# Substitutions in a minibinder against a Bacillaceae DUF1659 protein

A tyrosine is the only aromatic residue at the binding site on this target, a DUF1659 domain-containing protein from Bacillaceae. It lies on a strand that leads into a partly polar loop and then a largely hydrophobic helix.

Target sequence: MAQTILIDRQLRLVYDLGLNKEGKQVFKSKTYSNVKPAADSDQLMAAALILSGLQQYPLFAAERLDVNEIQN

Starting design, a 91-residue minibinder: SEELEKAYEEALEFARKFLDKEGLEELEKLLKKVIKIAKKKGKSDDEIKEFLKAFKESAKVFEDFEEIEEIMKELFKKFFGMDIEELLKEQ

Computed backbone of the complex, before any changes:
Amino acid sequence: MAQTILIDRQLRLVYDLGLNKEGKQVFKSKTYSNVKPAADSDQLMAAALILSGLQQYPLFAAERLDVNEIQN
Amino acid sequence: SEELEKAYEEALEFARKFLDKEGLEELEKLLKKVIKIAKKKGKSDDEIKEFLKAFKESAKVFEDFEEIEEIMKELFKKFFGMDIEELLKEQ
């Protein structure tokens, strides 16, 4: 029976840069790897808010990305 | 203050998970120096406490010391307005 094994968890912060000269919405993201599997959503959101303070654009979203390996 | 001292001790306790005895001694020396510099630059005990808390709360979700070290450098730069290496050269 195949198994999924978590090999990395990432916290991706998406920032809203506003409209460009053509009026199109622009976003920028920064991804932090090696998030503990045990970190819950409250802890991740608290970390995201603090880390978002390291730059000037408002935080649009905090995303958790999981990288899983599928093994037999 | 008592609250600052508690925040300092909590930061050291957090770091014990990642550093050996020699690393902890170096970190303790660094933190004491950083706190002294912060007070000299007019930072309040509350500002220093919140800085240490922000480091701990942002870093504790990560397993890897390299990510934690990078976060620490960025928080120091925001708090002091200059790189940590530059800050330490001034003292």

The binder's Val61, at the end of helix 3, and Phe62, in the following loop, sit against the target's helix and Tyr32 region. The surrounding backbone hydrogen-bonds to the target's Asn34 and Lys36, while binder helix 4 reaches target Lys30 and Leu54.

All structures and effects of substitutions described here come from computational prediction, not measurement. Each variant is built on and compared with the reference, the best design so far. Substitutions always refer to the binder.

## 1. S58A/E63D

S58A/E63D is a poorer predicted binder than the starting design. In the reference, Ser58 rests against the target's Ile50 and Leu51, while Glu63 shares a backbone hydrogen bond with target Asn34 and touches Lys36. The variant removes a hydroxyl and shortens an acid, but yields no reliable pose to show which matters.

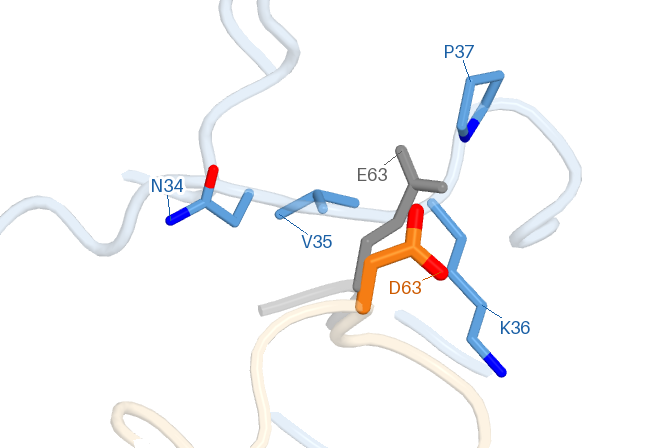
E63D near target Asn34, Val35 and Lys36, with the old side chain gray, the new one orange and target residues blue. The close-ups each come from a single predicted structure, whose polar contacts are dashed; only those that persist from model to model count as bonds in the text.

## 2. E57Q

E57Q is predicted to be neutral. Glu57, in helix 3, only grazes the target's Ala47 and Ile50, whereas the uncharged glutamine settles against Ile50. The charge appears dispensable at this peripheral position, and the substitution is not kept.

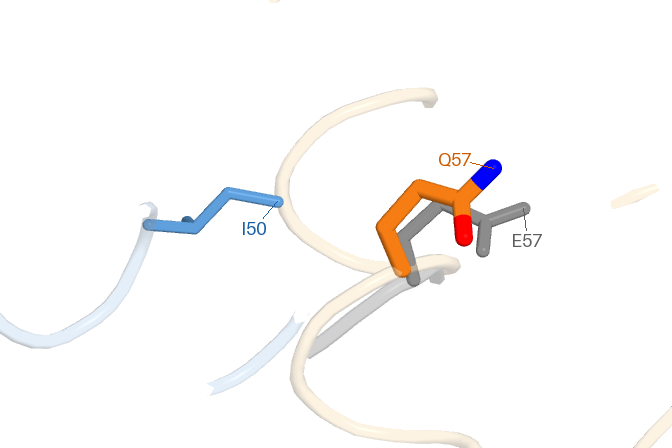
E57Q beside target Ile50.

## 3. E63R/D64A/E67Y/L75I

This combination is predicted to be strongly deleterious, and no dependable complex emerges. It reverses the charge beside target Lys36, removes Asp64's hydrogen bond to target Asn34, adds a ring at the marginal position 67 and alters the leucine that meets target Leu54. Repulsion between Arg63 and Lys36 is plausible, but no substitution is isolated.

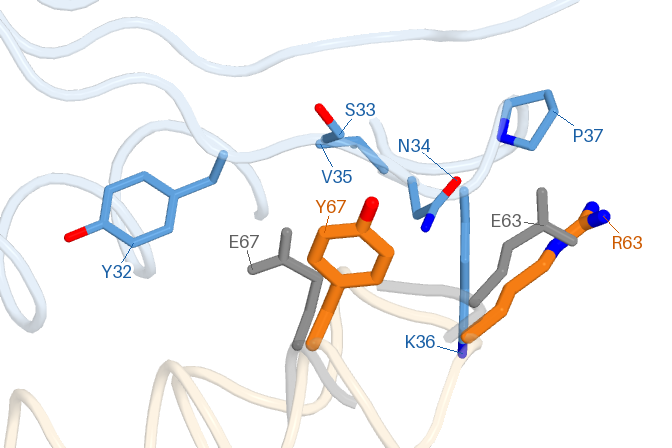
E63R and E67Y along the target segment from Tyr32 to Pro37.

## 4. A54L/V61I/F62W/E67N

The variant is a poorer predicted binder, and its pose shifts. Val61 contacts the target's Ala39, Gln43, Leu44 and Ala47 and bonds to the Lys36 backbone. Ile61 instead lies on Ala47, Ile50 and Leu51, with that bond passing to binder Asp64. Trp62 holds none of phenylalanine's contacts, binder Leu54 barely reaches the target, and Asn67 touches target Asn34. The larger residues at 61 and 62 may not fit the original arrangement.

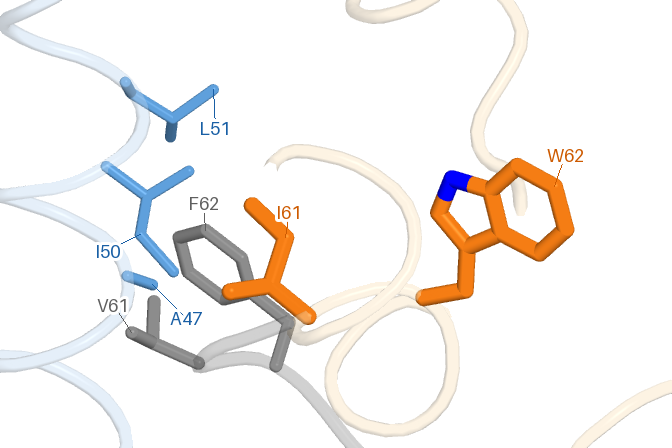
V61I and F62W with target Ala47, Ile50 and Leu51, the old binder laid onto the new pose.

## 5. F62M

F62M alone is predicted to be very harmful. Phe62 nestles among the target's Tyr32, Ser33, Val35 and Leu51, whereas the methionine variant cannot be placed with confidence. Hydrophobicity seems insufficient here, perhaps because a flexible chain cannot fill the space as a flat ring does.

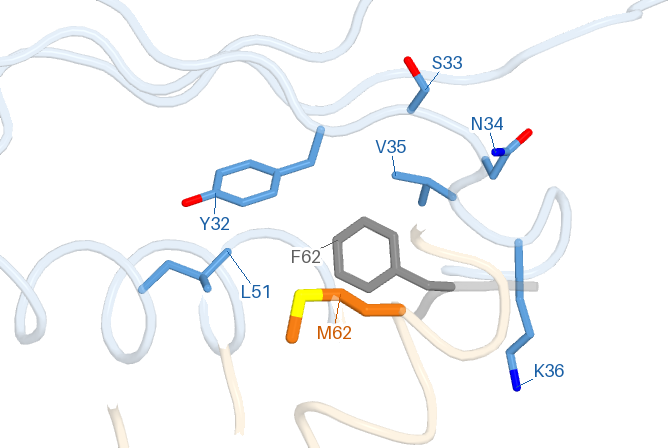
F62M among target Tyr32, Ser33, Val35 and Leu51.

## 6. S58W/K78Q

S58W/K78Q is predicted to be deleterious and leaves the pose uncertain. Tryptophan may crowd the target's Ile50 and Leu51, where a small serine sits. Glutamine may also poorly replace Lys78, which hydrogen-bonds to the backbone of target Gly53 and lies against Leu54. Either could account for the decline.

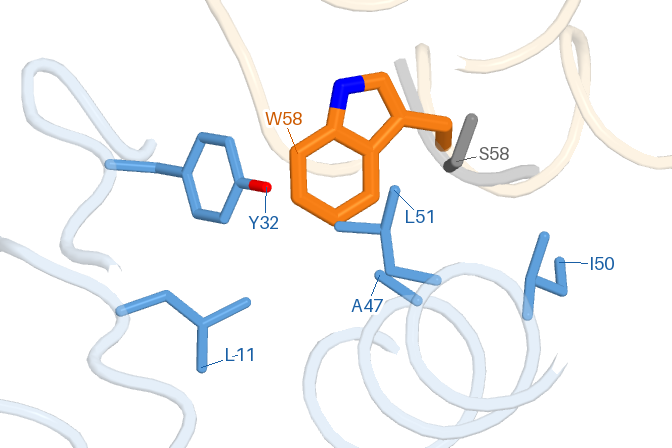
S58W near target Tyr32, Ala47, Ile50 and Leu51.

## 7. V61S

V61S gives a much poorer predicted binder, with no trustworthy pose. Serine could still form valine's backbone bond to target Lys36, so the likely loss is nonpolar packing against the target's Ala39, Gln43, Leu44 and Ala47.

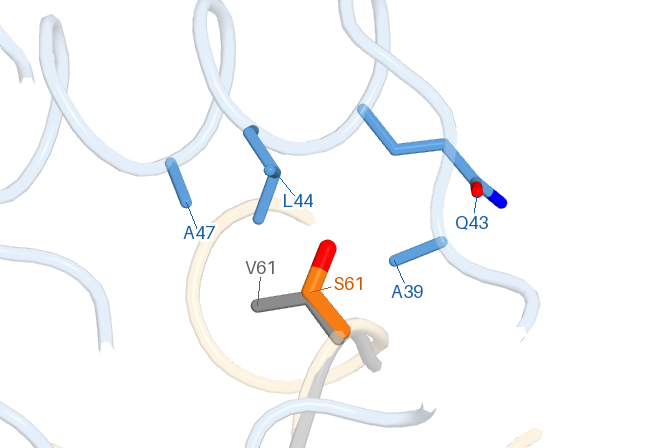
V61S facing target Ala39, Gln43, Leu44 and Ala47.

## 8. A54V/F62A/I71V/L75I

These substitutions are together predicted to be severely harmful, and the binder finds no settled position. They remove the Phe62 ring, trim Ile71 where it meets target Tyr32 and Leu51, and reshape positions 54 and 75 near the target's helix. Given F62M, losing the ring could be enough, although the others may contribute.

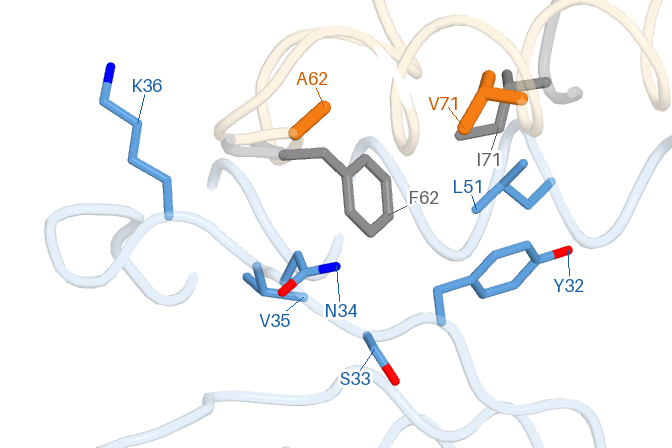
F62A and I71V near target Tyr32, Val35 and Leu51.

## 9. F62S

F62S is predicted to be strongly deleterious, again without a reliable complex. A small polar side chain presumably leaves the target's Tyr32, Val35 and Leu51 uncovered. Together with F62M, this isolates Phe62 as a major support of the modelled interface.

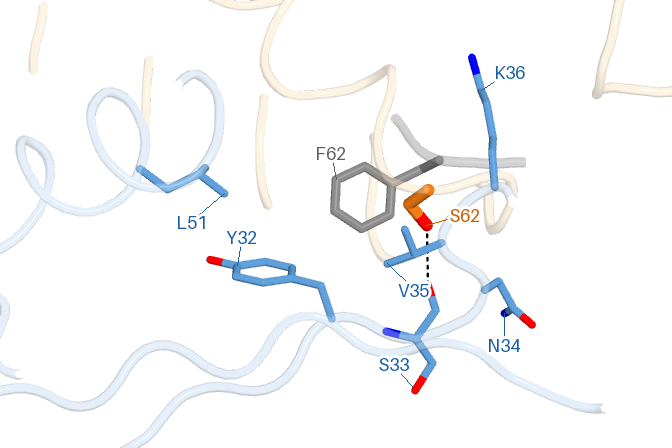
F62S beside target Tyr32, Ser33, Val35 and Leu51.

## 10. E57I/L75Y

E57I/L75Y is predicted to be harmless but no improvement. Ile57 gains packing on the target's Ala46, Ala47 and Ile50, and Tyr75 reaches Ile50 while keeping leucine's contact with Leu54. Binder Ser58, however, loses touch with target Ile50 and Leu51, so gains and losses may cancel. The reference is unchanged.

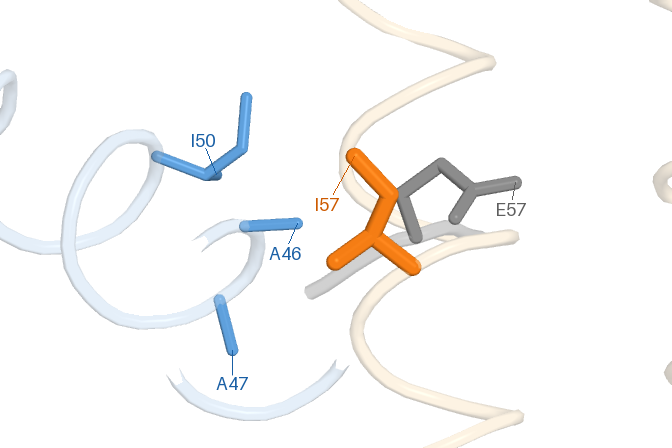
E57I against target Ala46, Ala47 and Ile50.

## 11. E57D/E74R

E57D/E74R is a poorer predicted binder whose placement is unresolved. Glu74 forms a salt bridge with target Lys30 and touches Leu54, and arginine would put like charges together. Because position 57 accepts other substitutions, E74R is the likelier cause, though it is not tested alone.

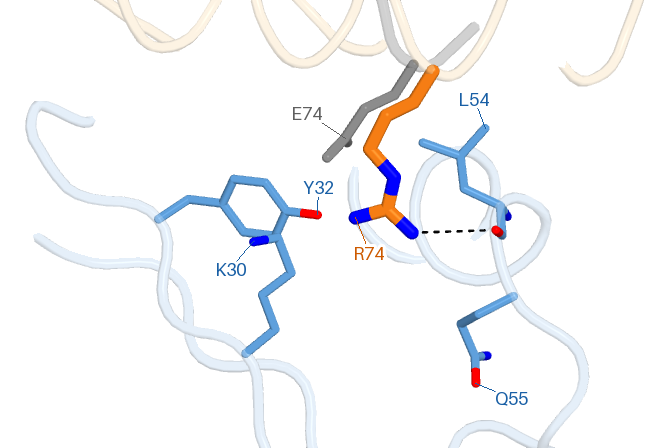
E74R near target Lys30, Tyr32 and Leu54.

## 12. A54L/E63R/I71A/E74K

This variant is predicted to be highly deleterious, and no credible pose is obtained. Acids beside the target's Lys36 and Lys30 both become basic, Ile71 loses most of the side chain that covers target Tyr32 and Leu51, and the peripheral Ala54 grows. Repulsion and lost packing are both reasonable explanations.

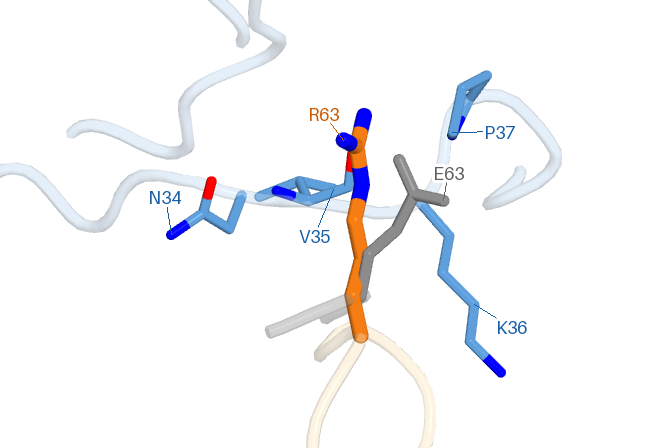
E63R beside target Asn34, Val35 and Lys36.

## 13. E67T/E74D

E67T/E74D is predicted to be beneficial and becomes the reference. Thr67, like glutamate, only brushes target residues 32 to 34. The shorter Asp74 keeps contact with target Leu54 but gives up the salt bridge to Lys30, which binder Glu70 takes over. Near target Lys36, binder Phe18 gains contact and the like-charged Lys17 is no longer close. These rearrangements may help, but neither substitution can be credited individually.

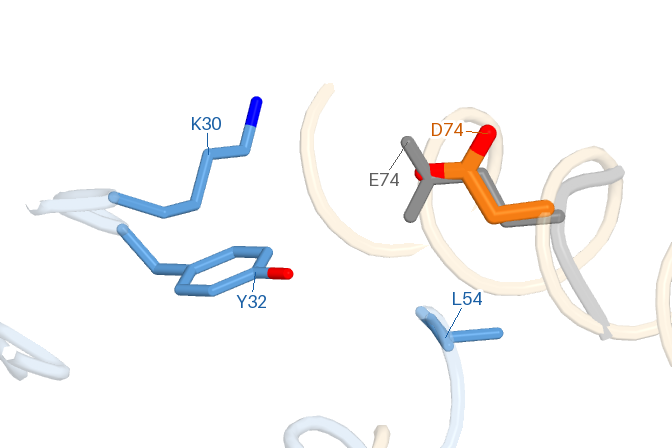
E74D with target Lys30, Tyr32 and Leu54.

## 14. A15L/K60S/T67E/D74E

The variant is a better predicted binder and is carried forward. It restores both glutamates, including Glu74's bridge to target Lys30, so only A15L/K60S distinguishes it from the start. Position 15, in helix 1, has no stable target contact before or after, and Ser60 keeps lysine's backbone bond to target Lys36. Binder Ala54 and Glu57 gain contacts with target Ile50 and Ala46, respectively. Removing a positive charge near Lys36 may help, as may internal packing by Leu15, but the two are not separated.

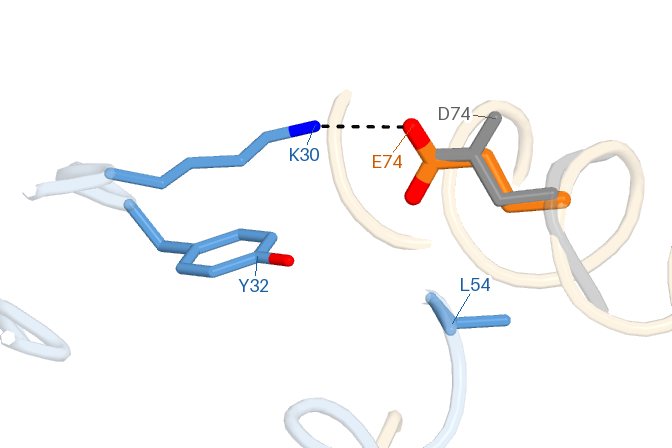
D74E with target Lys30, Tyr32 and Leu54.

## 15. V61Y/I71V

V61Y/I71V is predicted to be very harmful, with no convincing pose. Tyrosine is probably too large for valine's place among the target's Ala39, Gln43, Leu44 and Ala47. Shortening Ile71 may also weaken packing on target Leu51.

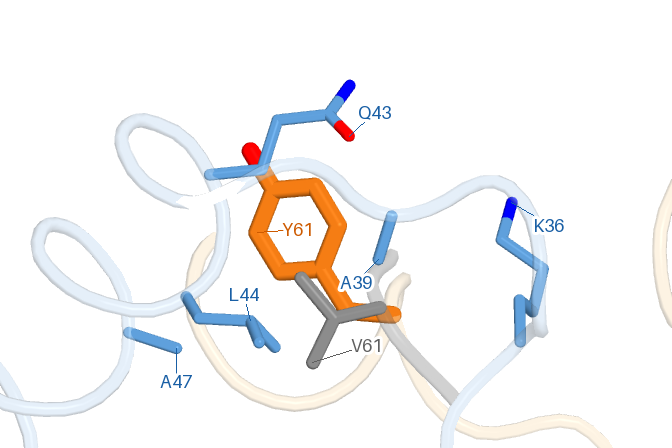
V61Y near target Lys36, Ala39, Gln43, Leu44 and Ala47.

## 16. D64A

D64A is predicted to be helpful and joins the reference. By this stage Asp64 touches target Asn34 without hydrogen-bonding to it, and alanine preserves that contact. Binder Glu63 and Glu67 gain contacts with Asn34, including a hydrogen bond from Glu67, while the Phe62 contact with target Leu51 and the Glu74 bridge to Lys30 are lost. Removing one acid may let its acidic neighbors approach the target's loop. The result also cautions against blaming D64A for variant 3.

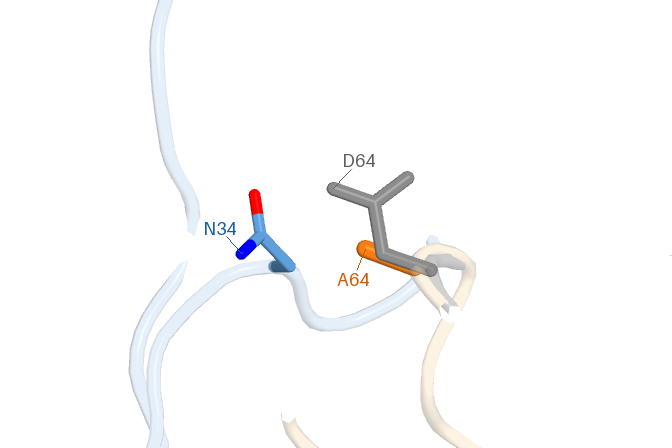
D64A beside target Asn34.

## 17. E63D

E63D is predicted to be neutral and is not retained. Aspartate preserves the negative charge, the backbone bond to target Asn34 and the contact with Lys36, losing only some packing on Asn34. This points toward S58A as the problem in variant 1, although the background differs.

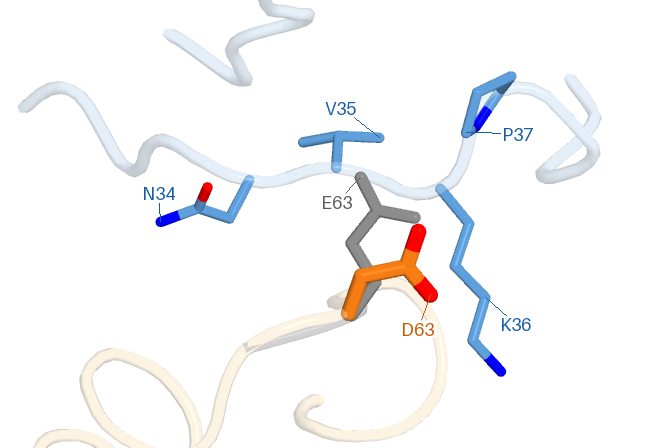
E63D next to target Asn34, Val35 and Lys36.

## 18. K77L/L87A

K77L/L87A is a poorer predicted binder. Neither position, in helices 4 and 5 respectively, contacts the target steadily before or after. Small gains and losses elsewhere in the interface do not explain the decline, which may arise within the binder's own fold.

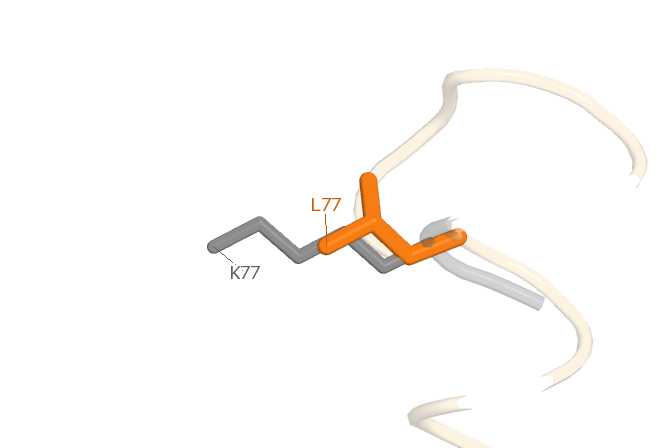
K77L, with no target residue close enough to be drawn.

## What the predictions favor

The best design is variant 16, which carries A15L/K60S/D64A relative to the start. It is a far better predicted binder, with a confidently modelled interface.

Final design: SEELEKAYEEALEFLRKFLDKEGLEELEKLLKKVIKIAKKKGKSDDEIKEFLKAFKESASVFEAFEEIEEIMKELFKKFFGMDIEELLKEQ

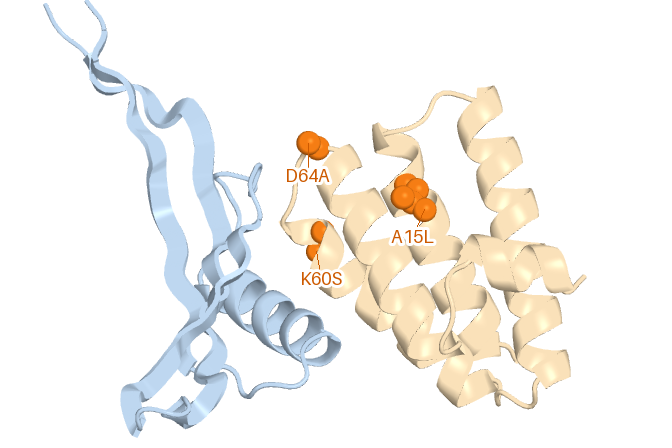
The final complex, with the target pale blue, the binder pale orange and side chains that differ from the start as orange spheres.

The predictions favor a compact nonpolar anchor: binder Val61 against target Ala39, Gln43, Leu44 and Ala47, and binder Phe62 against target Tyr32 and Val35. Backbone hydrogen bonds from binder positions 60, 61 and 63 secure the target's Lys36 and Asn34. Around these, the best design has an acid at 63, alanine at 64, and Glu67 bonded to target Asn34. Leu15 and Ser60 are supported only as a pair.

Along the target's helix, it keeps a small Ser58, hydrophobic Ile71 and Leu75, and Lys78 bonded to the target's Gly53 backbone, although these are tested only in combinations. An acid at binder position 70 or 74 can pair with target Lys30. Position 57 is tolerant, but extra hydrophobic contact at 57 and 75 together brings no predicted gain.

The clearest things to avoid are serine at 61 and methionine or serine at 62. Larger residues at 58, 61 or 62, smaller ones at 71, and positive charges at 63 or 74 occur only in poorer predicted binders, though always alongside other substitutions.